Side-chain replacements in an antibody Fv against an SCP2 domain-containing protein

The target was an SCP2 domain-containing protein from Burkholderiales, with this sequence: MTKIEAIKRINDRLGKPALTDKNTHFSSVVAYGTDEGWWLKIPFLTFKQDLHFVLNNEKTKSFQHLTIKGGQILSPAMKFRSTDGAADAFMTAAAPKRLIDLLQGGSKYNFTKHVVSEYRY

The starting Fv, numbered sequentially along each of its VH and VL chains, was: VH: EVQLVQSGAEVKKPGASVKVSCKASGYTFIFYTYHWVRQAPGQGLEWIGGIIILFDTPFYRRKFQGRVTMTADTSTSTVYMELSSLRSEDTAVYYCARSRELFIFSLLYWGQGTLVTVSS VL: DVQVTQSPSSLSASVGDRVTITCRSSQSSPPDYDNNFLSWYLHKPGKAPQLLIYEDTILQSGVPDRFSGSGSGTDFTLTISSLQPEDFATYYCQQDYGDTTTFGQGTKVEIK

A model of the two together, with the target as the first chain:
Amino acid sequence: MTKIEAIKRINDRLGKPALTDKNTHFSSVVAYGTDEGWWLKIPFLTFKQDLHFVLNNEKTKSFQHLTIKGGQILSPAMKFRSTDGAADAFMTAAAPKRLIDLLQGGSKYNFTKHVVSEYRY
Amino acid sequence: EVQLVQSGAEVKKPGASVKVSCKASGYTFIFYTYHWVRQAPGQGLEWIGGIIILFDTPFYRRKFQGRVTMTADTSTSTVYMELSSLRSEDTAVYYCARSRELFIFSLLYWGQGTLVTVSS
Amino acid sequence: DVQVTQSPSSLSASVGDRVTITCRSSQSSPPDYDNNFLSWYLHKPGKAPQLLIYEDTILQSGVPDRFSGSGSGTDFTLTISSLQPEDFATYYCQQDYGDTTTFGQGTKVEIK
Repeated sequence: MTKIEAIKRINDRLGKPALTDKNTHFSSVVAYGTDEGWWLKIPFLTFKQDLHFVLNNEKTKSFQHLTIKGGQILSPAMKFRSTDGAADAFMTAAAPKRLIDLLQGGSKYNFTKHVVSEYRY
Repeated sequence: EVQLVQSGAEVKKPGASVKVSCKASGYTFIFYTYHWVRQAPGQGLEWIGGIIILFDTPFYRRKFQGRVTMTADTSTSTVYMELSSLRSEDTAVYYCARSRELFIFSLLYWGQGTLVTVSS
Repeated sequence: DVQVTQSPSSLSASVGDRVTITCRSSQSSPPDYDNNFLSWYLHKPGKAPQLLIYEDTILQSGVPDRFSGSGSGTDFTLTISSLQPEDFATYYCQQDYGDTTTFGQGTKVEIK
């Protein structure tokens, strides 16, 4: 599954072109230490914008669509790790229904409430 | 080169307000959190509060809540701290400092300090 | 607010001595939070503080490797393995907790 294909699948089901290349972050499962999961990199300049995340898993032939309304993840106490002008988060694919930022020293933010749909392919 | 340059020394009477500036250069201003820390004569470092520029969100130590205001001007890359209802125990050197990461409070770069003297 | 207590408040030492300074926080982070970091600073009169150690144990770039940080939870230690003439200063720990942070009261290291 590619980013373009996932955007098309989601927009077709929504009946409107809600997702674009610019407002959608696509992440496939990658290795991280002894774990595997989704790495999120959220540019600081986009925190006030509505964002879409697509969490793709090639092993299960599925992806999850998340929506984050502009400003929803803003808090001084929500301590994301960050590099090069972006917040970093990592969520394990071993628990795909509990999407918690597990990055060491990171936010521990639970993204699960932002899941709007799941797709199989 | 990263620099934080603060405004000059101030002498104030009790009950007045003071506003200290801290001009940043050498990096992307909005990608960090700026903190204010003071040291009274013979005392240790005391954290006052900070501001996340990107979110325009100040956060203060409870002791200073209601007396301190932290603001920023992104067009000049400058942060400000205003402390009101000054007392003699507010006499201190006031430092601005920049975080190491946007959300992490380790203070990597520091201004030169601004002496504020409160006397009658 | 989290209270942070350093020990000792002051000490006298000679060049070449091994120096240890401890920092104790009144509260630990909940077990599922690991982003309430402790930092160590060096501060000399008339100068701005200097970051030595961040994220409990990580040496800041440009800081000599005779400085090291250890500990976790509520108890942390700064160690100077062989004190140098430029190390006579006041040392502070700083403990993060949520959207606040607190400095210890400081430890003055003086020449013997």

All structures and outcomes here came from computation, and none was measured in an experiment.

The first trial made the replacement VH F55Y in the starting design, our initial reference. In CDR-H2, this phenylalanine lay against target F47 and L74. The change was computed to be about neutral, and the reference stayed. Tyrosine kept those partners and also reached target K48, so the shared aromatic ring probably did the useful work.

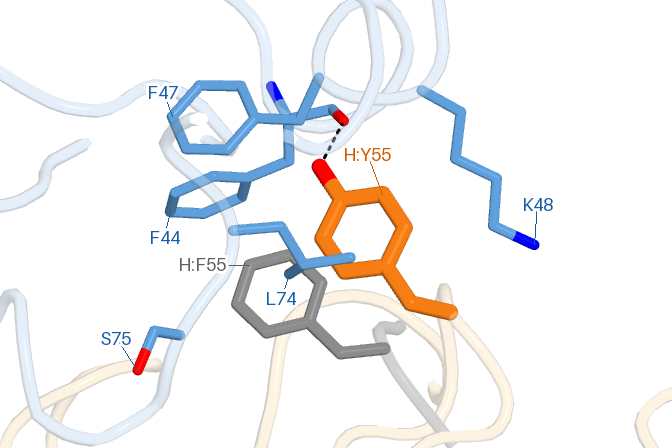
VH F55Y is shown with target F44, F47, K48, L74 and S75, with the old side chain gray, the new one orange and the target residues blue. Here and below, any dashes link polar atoms that lie close in one sampled model; the discussion ignores those that don't recur across predictions.

The second trial was VH E101N, in CDR-H3. The glutamate formed a salt bridge with target R81 and a hydrogen bond to the backbone of target S82. This replacement was predicted to impair binding severely. The complex could not be modelled reliably, so there were no new contacts to inspect. Asparagine is shorter and uncharged, and either difference could have mattered.

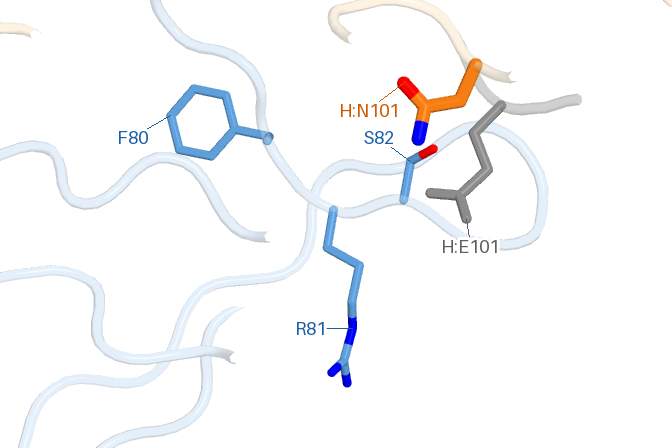
VH E101N is shown with target F80, R81 and S82.

The third trial, VH E101D, put aspartate in place of the same glutamate facing target R81 and S82. It was computed to be strongly unfavorable, and again no trustworthy pose emerged. Since aspartate retained the negative charge, charge alone was evidently not enough. The length of glutamate was probably needed to reach the arginine and the neighboring backbone together.

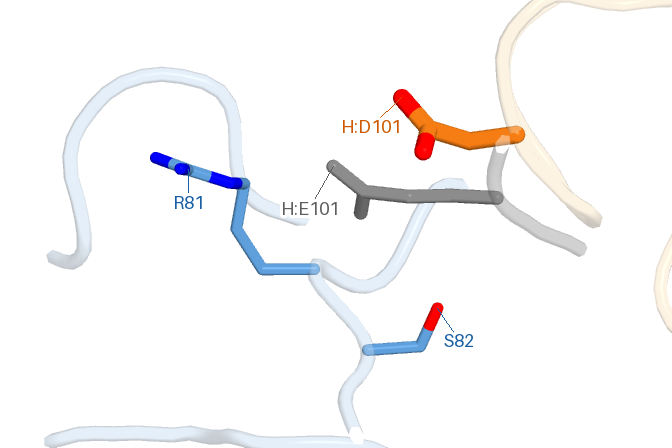
VH E101D is shown beside target R81 and S82.

The fourth trial took us to CDR-L1 with VL D34G. The aspartate rested against target K108, formed a salt bridge with it, and hydrogen-bonded to the backbone of target G105. The replacement was predicted to improve binding, and this design became the reference. Glycine made a main-chain hydrogen bond to the backbone of target S107. Nearby, VL Y33 gained contact with target M78 and VL N35 bonded to the backbone of target G105, while VH L54 reached target L45. Removing the side chain may have let the loop settle in a way that was worth more than the salt bridge.

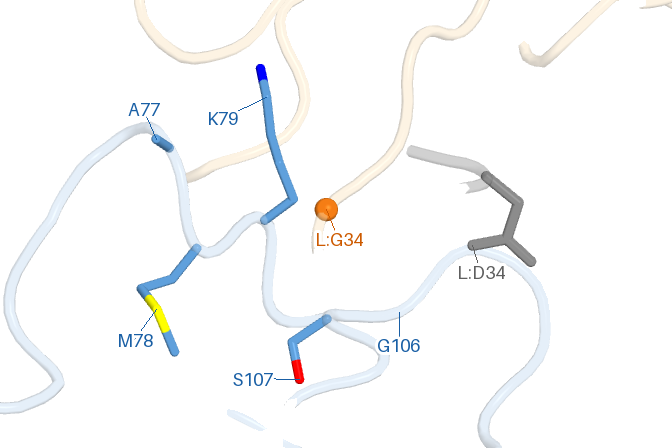
VL D34G is shown with target A77, M78, K79, G106 and S107, with the old binder laid onto the new pose.

In the fifth trial the replacement was VH F31Y, in CDR-H1, where phenylalanine touched target F44 and G85. Predicted binding was essentially unchanged, and phenylalanine was retained. Tyrosine met the same residues, which suggested that the site accommodated a hydroxyl group without making use of it.

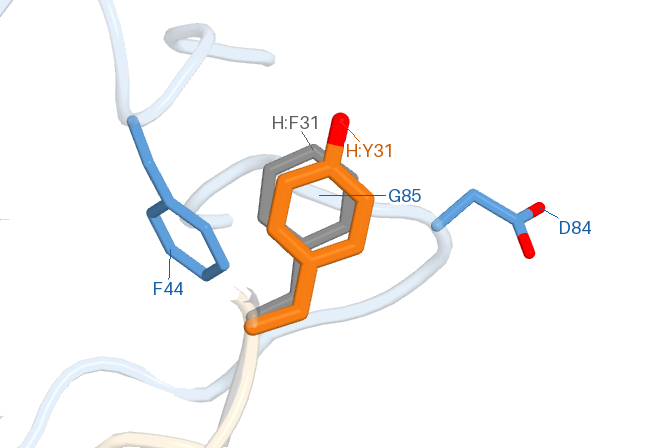
VH F31Y is shown with target F44, D84 and G85.

The sixth trial was VL G34E, at the glycine whose backbone bonded to that of target S107. It was computed to be unfavorable. Glutamate preserved that bond, and VL D99 picked up target A77, but VL Y33 lost target M78. A side chain here seemed to disturb the fit of the surrounding loop while adding no contact of its own.

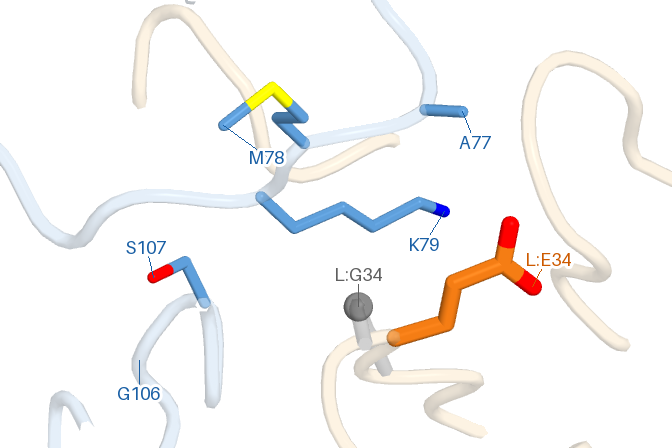
VL G34E is shown near target A77, M78, K79, G106 and S107.

The seventh trial returned to CDR-H2 with VH L54V. In the reference, the leucine leaned on target F44 and L45, both in a helix. This replacement was predicted to improve binding greatly, and it joined VL G34 in the new reference. Valine itself touched only target F44, but VH F55 now also met that residue, and VH F103 reached target M78. The likely explanation was that a more compact hydrophobic side chain let the binder's aromatic rings seat better.

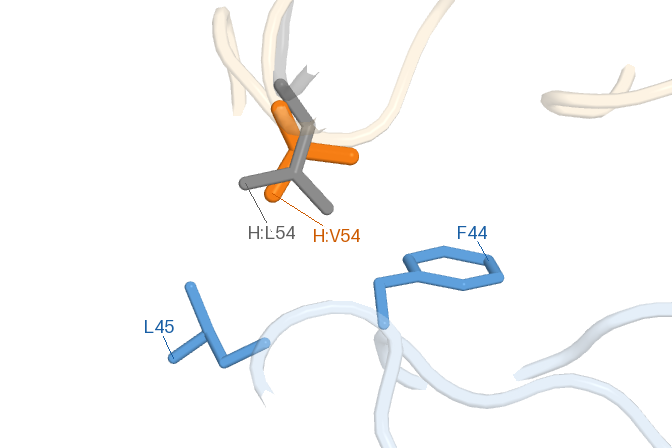
VH L54V is shown against target F44 and L45.

The eighth trial, VH V54Y, exchanged that valine on target F44 for tyrosine. The result was computed to be highly unfavorable. Tyrosine covered target F44 and L45, and contacts appeared elsewhere, from VH F31 to target D84 and from VH F105 and VL N35 to target K79. However, VH F103 came away from target P76 and M78. Leucine and tyrosine had both reached target L45, and both fared worse than valine, so bulk here probably compromised packing elsewhere.

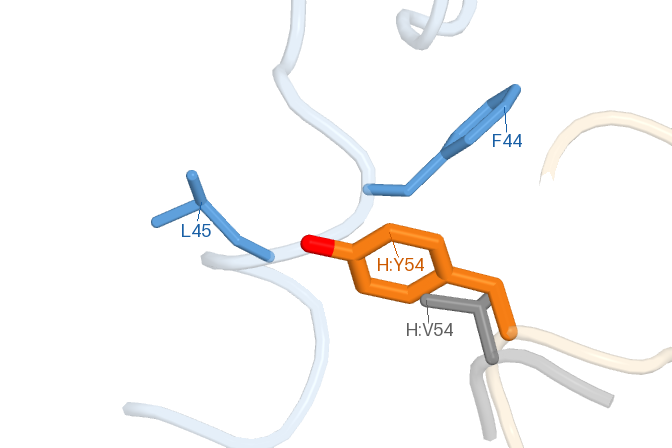
VH V54Y is shown against target F44 and L45.

The ninth trial was VH L102N, at a CDR-H3 leucine that also lay on target F44. It was predicted to impair binding. Asparagine still touched target F44, but VH F103 gained target S82 while losing target F47, P76 and M78. A polar amide was presumably a poorer partner for the target's aromatic ring, and it may also have held the adjacent binder phenylalanine less well in position.

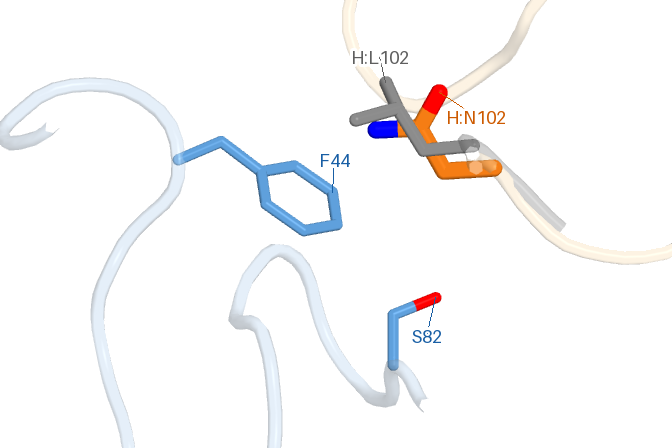
VH L102N is shown with target F44 and S82.

The tenth trial introduced VL G34W, where glycine made its backbone hydrogen bond with target S107. This was computed to be unfavorable. Tryptophan lay against target A77, but the backbone bond disappeared, and VH F103 lost target P76. Glycine had now outranked aspartate, glutamate and tryptophan, consistent with a loop that needed either its small size or its backbone flexibility.

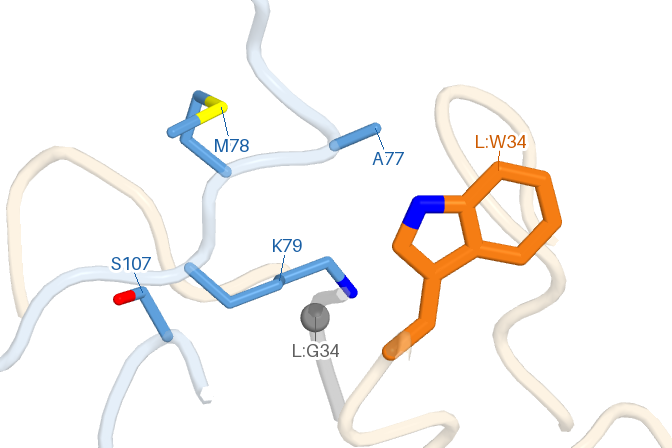
VL G34W is shown with target A77, M78, K79 and S107.

In the eleventh trial, VH F31K replaced the ring that sat against target F44 and G85. It was predicted to impair binding by a wide margin. Lysine kept only the contact with target G85, and VH F103 slipped off target P76 and M78. Because tyrosine had been tolerated here, the loss of aromatic packing on target F44 was the most plausible cause.

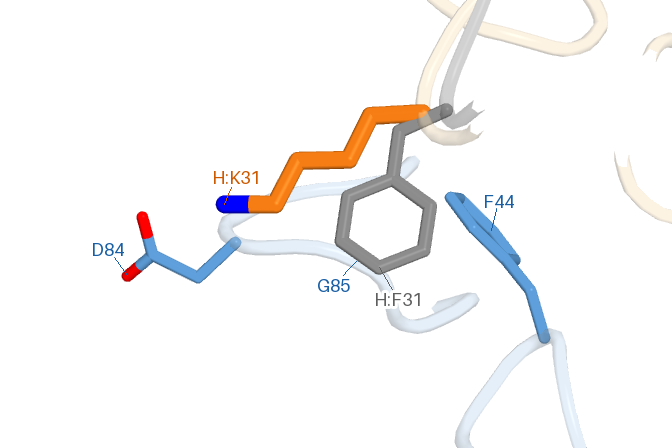
VH F31K is shown beside target F44, D84 and G85.

The twelfth trial was VH F105E, in CDR-H3. In the current reference, this phenylalanine contacted target P76. The replacement was computed to be unfavorable. Glutamate formed a salt bridge with target K79 but left the proline, and VH F103 also lost target P76 and M78. Charged groups pay a price for shedding water, and the new pair apparently did not make up for the missing nonpolar packing.

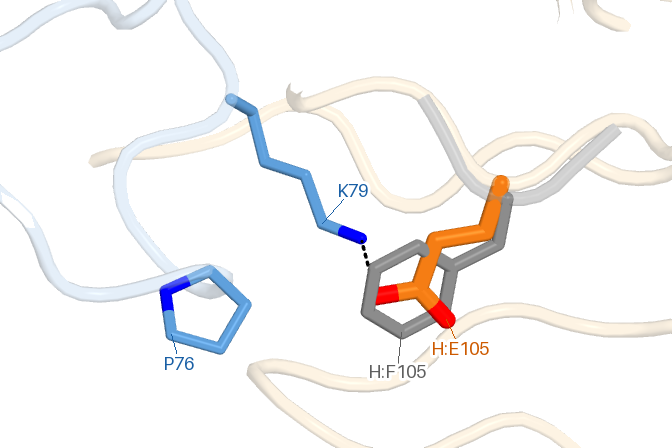
VH F105E is shown with target P76 and K79.

The thirteenth trial made the replacement VL D32I, at a CDR-L1 aspartate that only grazed target K108. It was predicted to impair binding. Isoleucine merely brushed target S107 and K108, so its own contacts did not explain the result. The neighboring VL Y33, however, lost target A77 and M78, which hinted at an indirect effect on the shape of the loop.

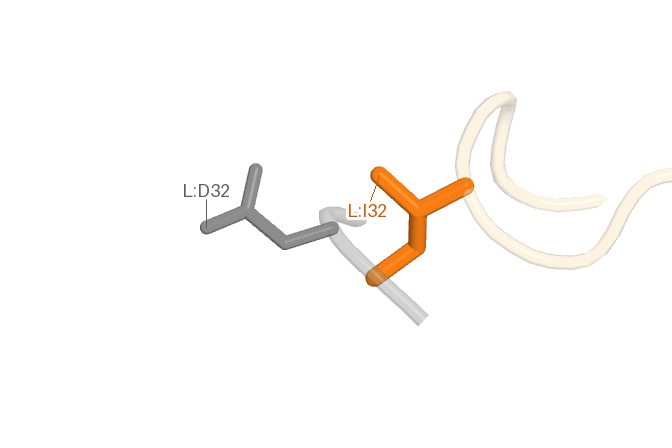
VL D32I is shown with the old binder laid onto the new pose and no target residue close enough to be drawn.

The fourteenth trial was VL N35S, in the same loop. The asparagine lay against target G105 and hydrogen-bonded to target K108 and to the backbone of target G105 and G106. The computed effect was negligible, and the reference was kept. Serine stayed against target G105 and preserved the bond to target G106, so the other hydrogen bonds seemed to contribute little on balance.

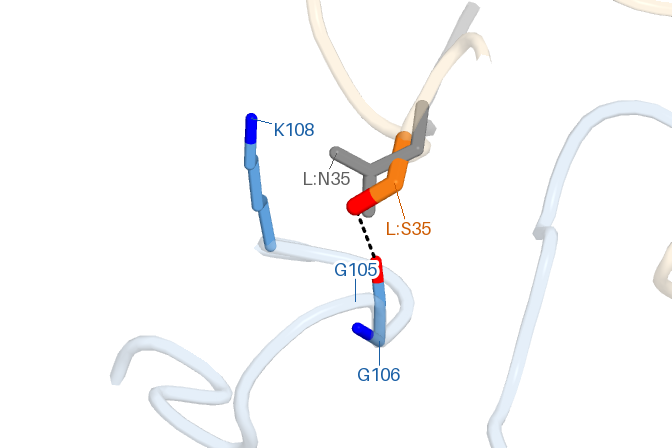
VL N35S is shown with target G105, G106 and K108.

The fifteenth trial, VH I52M, changed a CDR-H2 isoleucine that rested on target P76. It was computed to be favorable and was carried into the reference. Methionine touched target S75 as well as P76. Target K79 also gained packing from VH F105 and a backbone hydrogen bond with VL N35. The longer, unbranched side chain probably followed this surface more easily while remaining nonpolar.

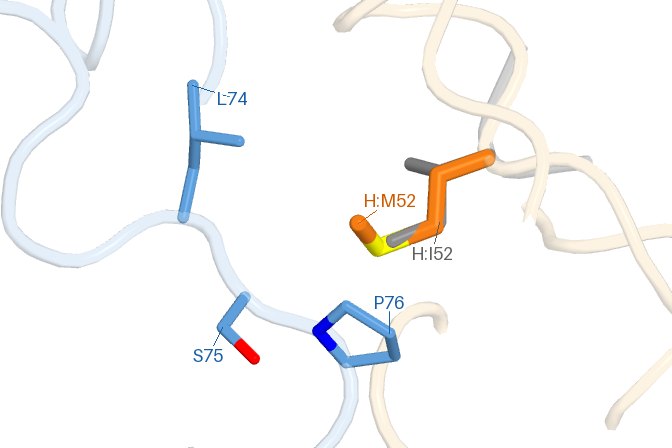
VH I52M is shown with target L74, S75 and P76.

The sixteenth trial was VL N35L. Here the asparagine lay on target G105 and made hydrogen bonds with target K79, G105, G106 and K108. Binding was predicted to remain about the same, so asparagine stayed. Leucine simply rested against target K108. VH F31 gained target L45, while target K79 lost its contact with VH F105 and its salt bridge with VL D96. Together with the serine result, this suggested a permissive position, despite its well-connected appearance.

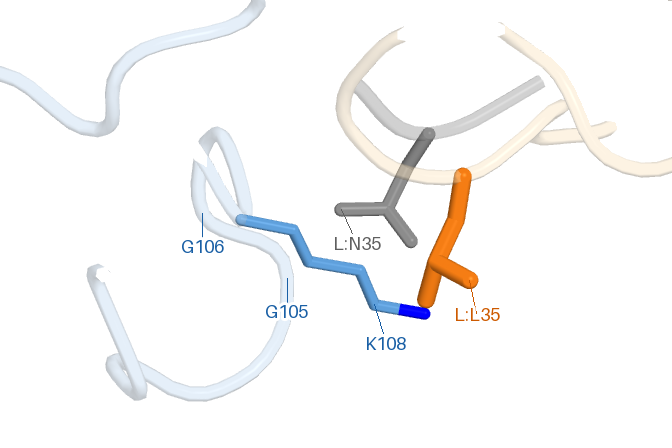
VL N35L is shown beside target G105, G106 and K108.

The best design overall came from the fifteenth trial and carried VH I52M, VH L54V and VL D34G. Its interface was modelled with confidence, and it was predicted to bind far better than the starting Fv.

Its sequence was: VH: EVQLVQSGAEVKKPGASVKVSCKASGYTFIFYTYHWVRQAPGQGLEWIGGIMIVFDTPFYRRKFQGRVTMTADTSTSTVYMELSSLRSEDTAVYYCARSRELFIFSLLYWGQGTLVTVSS VL: DVQVTQSPSSLSASVGDRVTITCRSSQSSPPDYGNNFLSWYLHKPGKAPQLLIYEDTILQSGVPDRFSGSGSGTDFTLTISSLQPEDFATYYCQQDYGDTTTFGQGTKVEIK

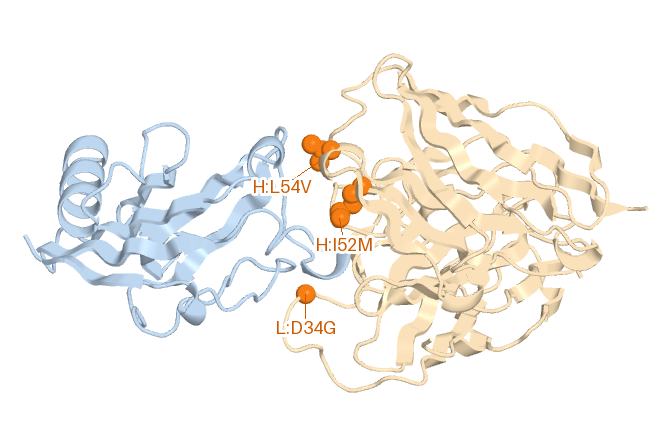
The whole final complex is shown with the target pale blue, the binder pale orange and the side chains that differ from the start as orange spheres.

So what did this target want from a binder? The predictions favored well-fitted hydrophobic packing on target F44 and F47 and along target L74 to F80. That meant an aromatic ring at VH 31 and VH 55, where phenylalanine and tyrosine served about equally, with a flexible methionine at VH 52, a compact valine at VH 54, and nonpolar residues at VH 102 and VH 105. VH F103 was never replaced, but it spread across this surface, and many unfavorable variants loosened its modelled hold on target P76 or M78.

At the target's loops, the predictions favored glutamate at VH 101, facing target R81 and S82, and glycine at VL 34, against the backbone of target S107. They preferred aspartate to isoleucine at VL 32, whereas VL 35 accepted asparagine, serine or leucine. They argued against shortening VH E101, adding bulk at VH 54 or VL 34, and trading nonpolar packing at VH 31, 102 or 105 for a polar or charged group, even one that made a new salt bridge.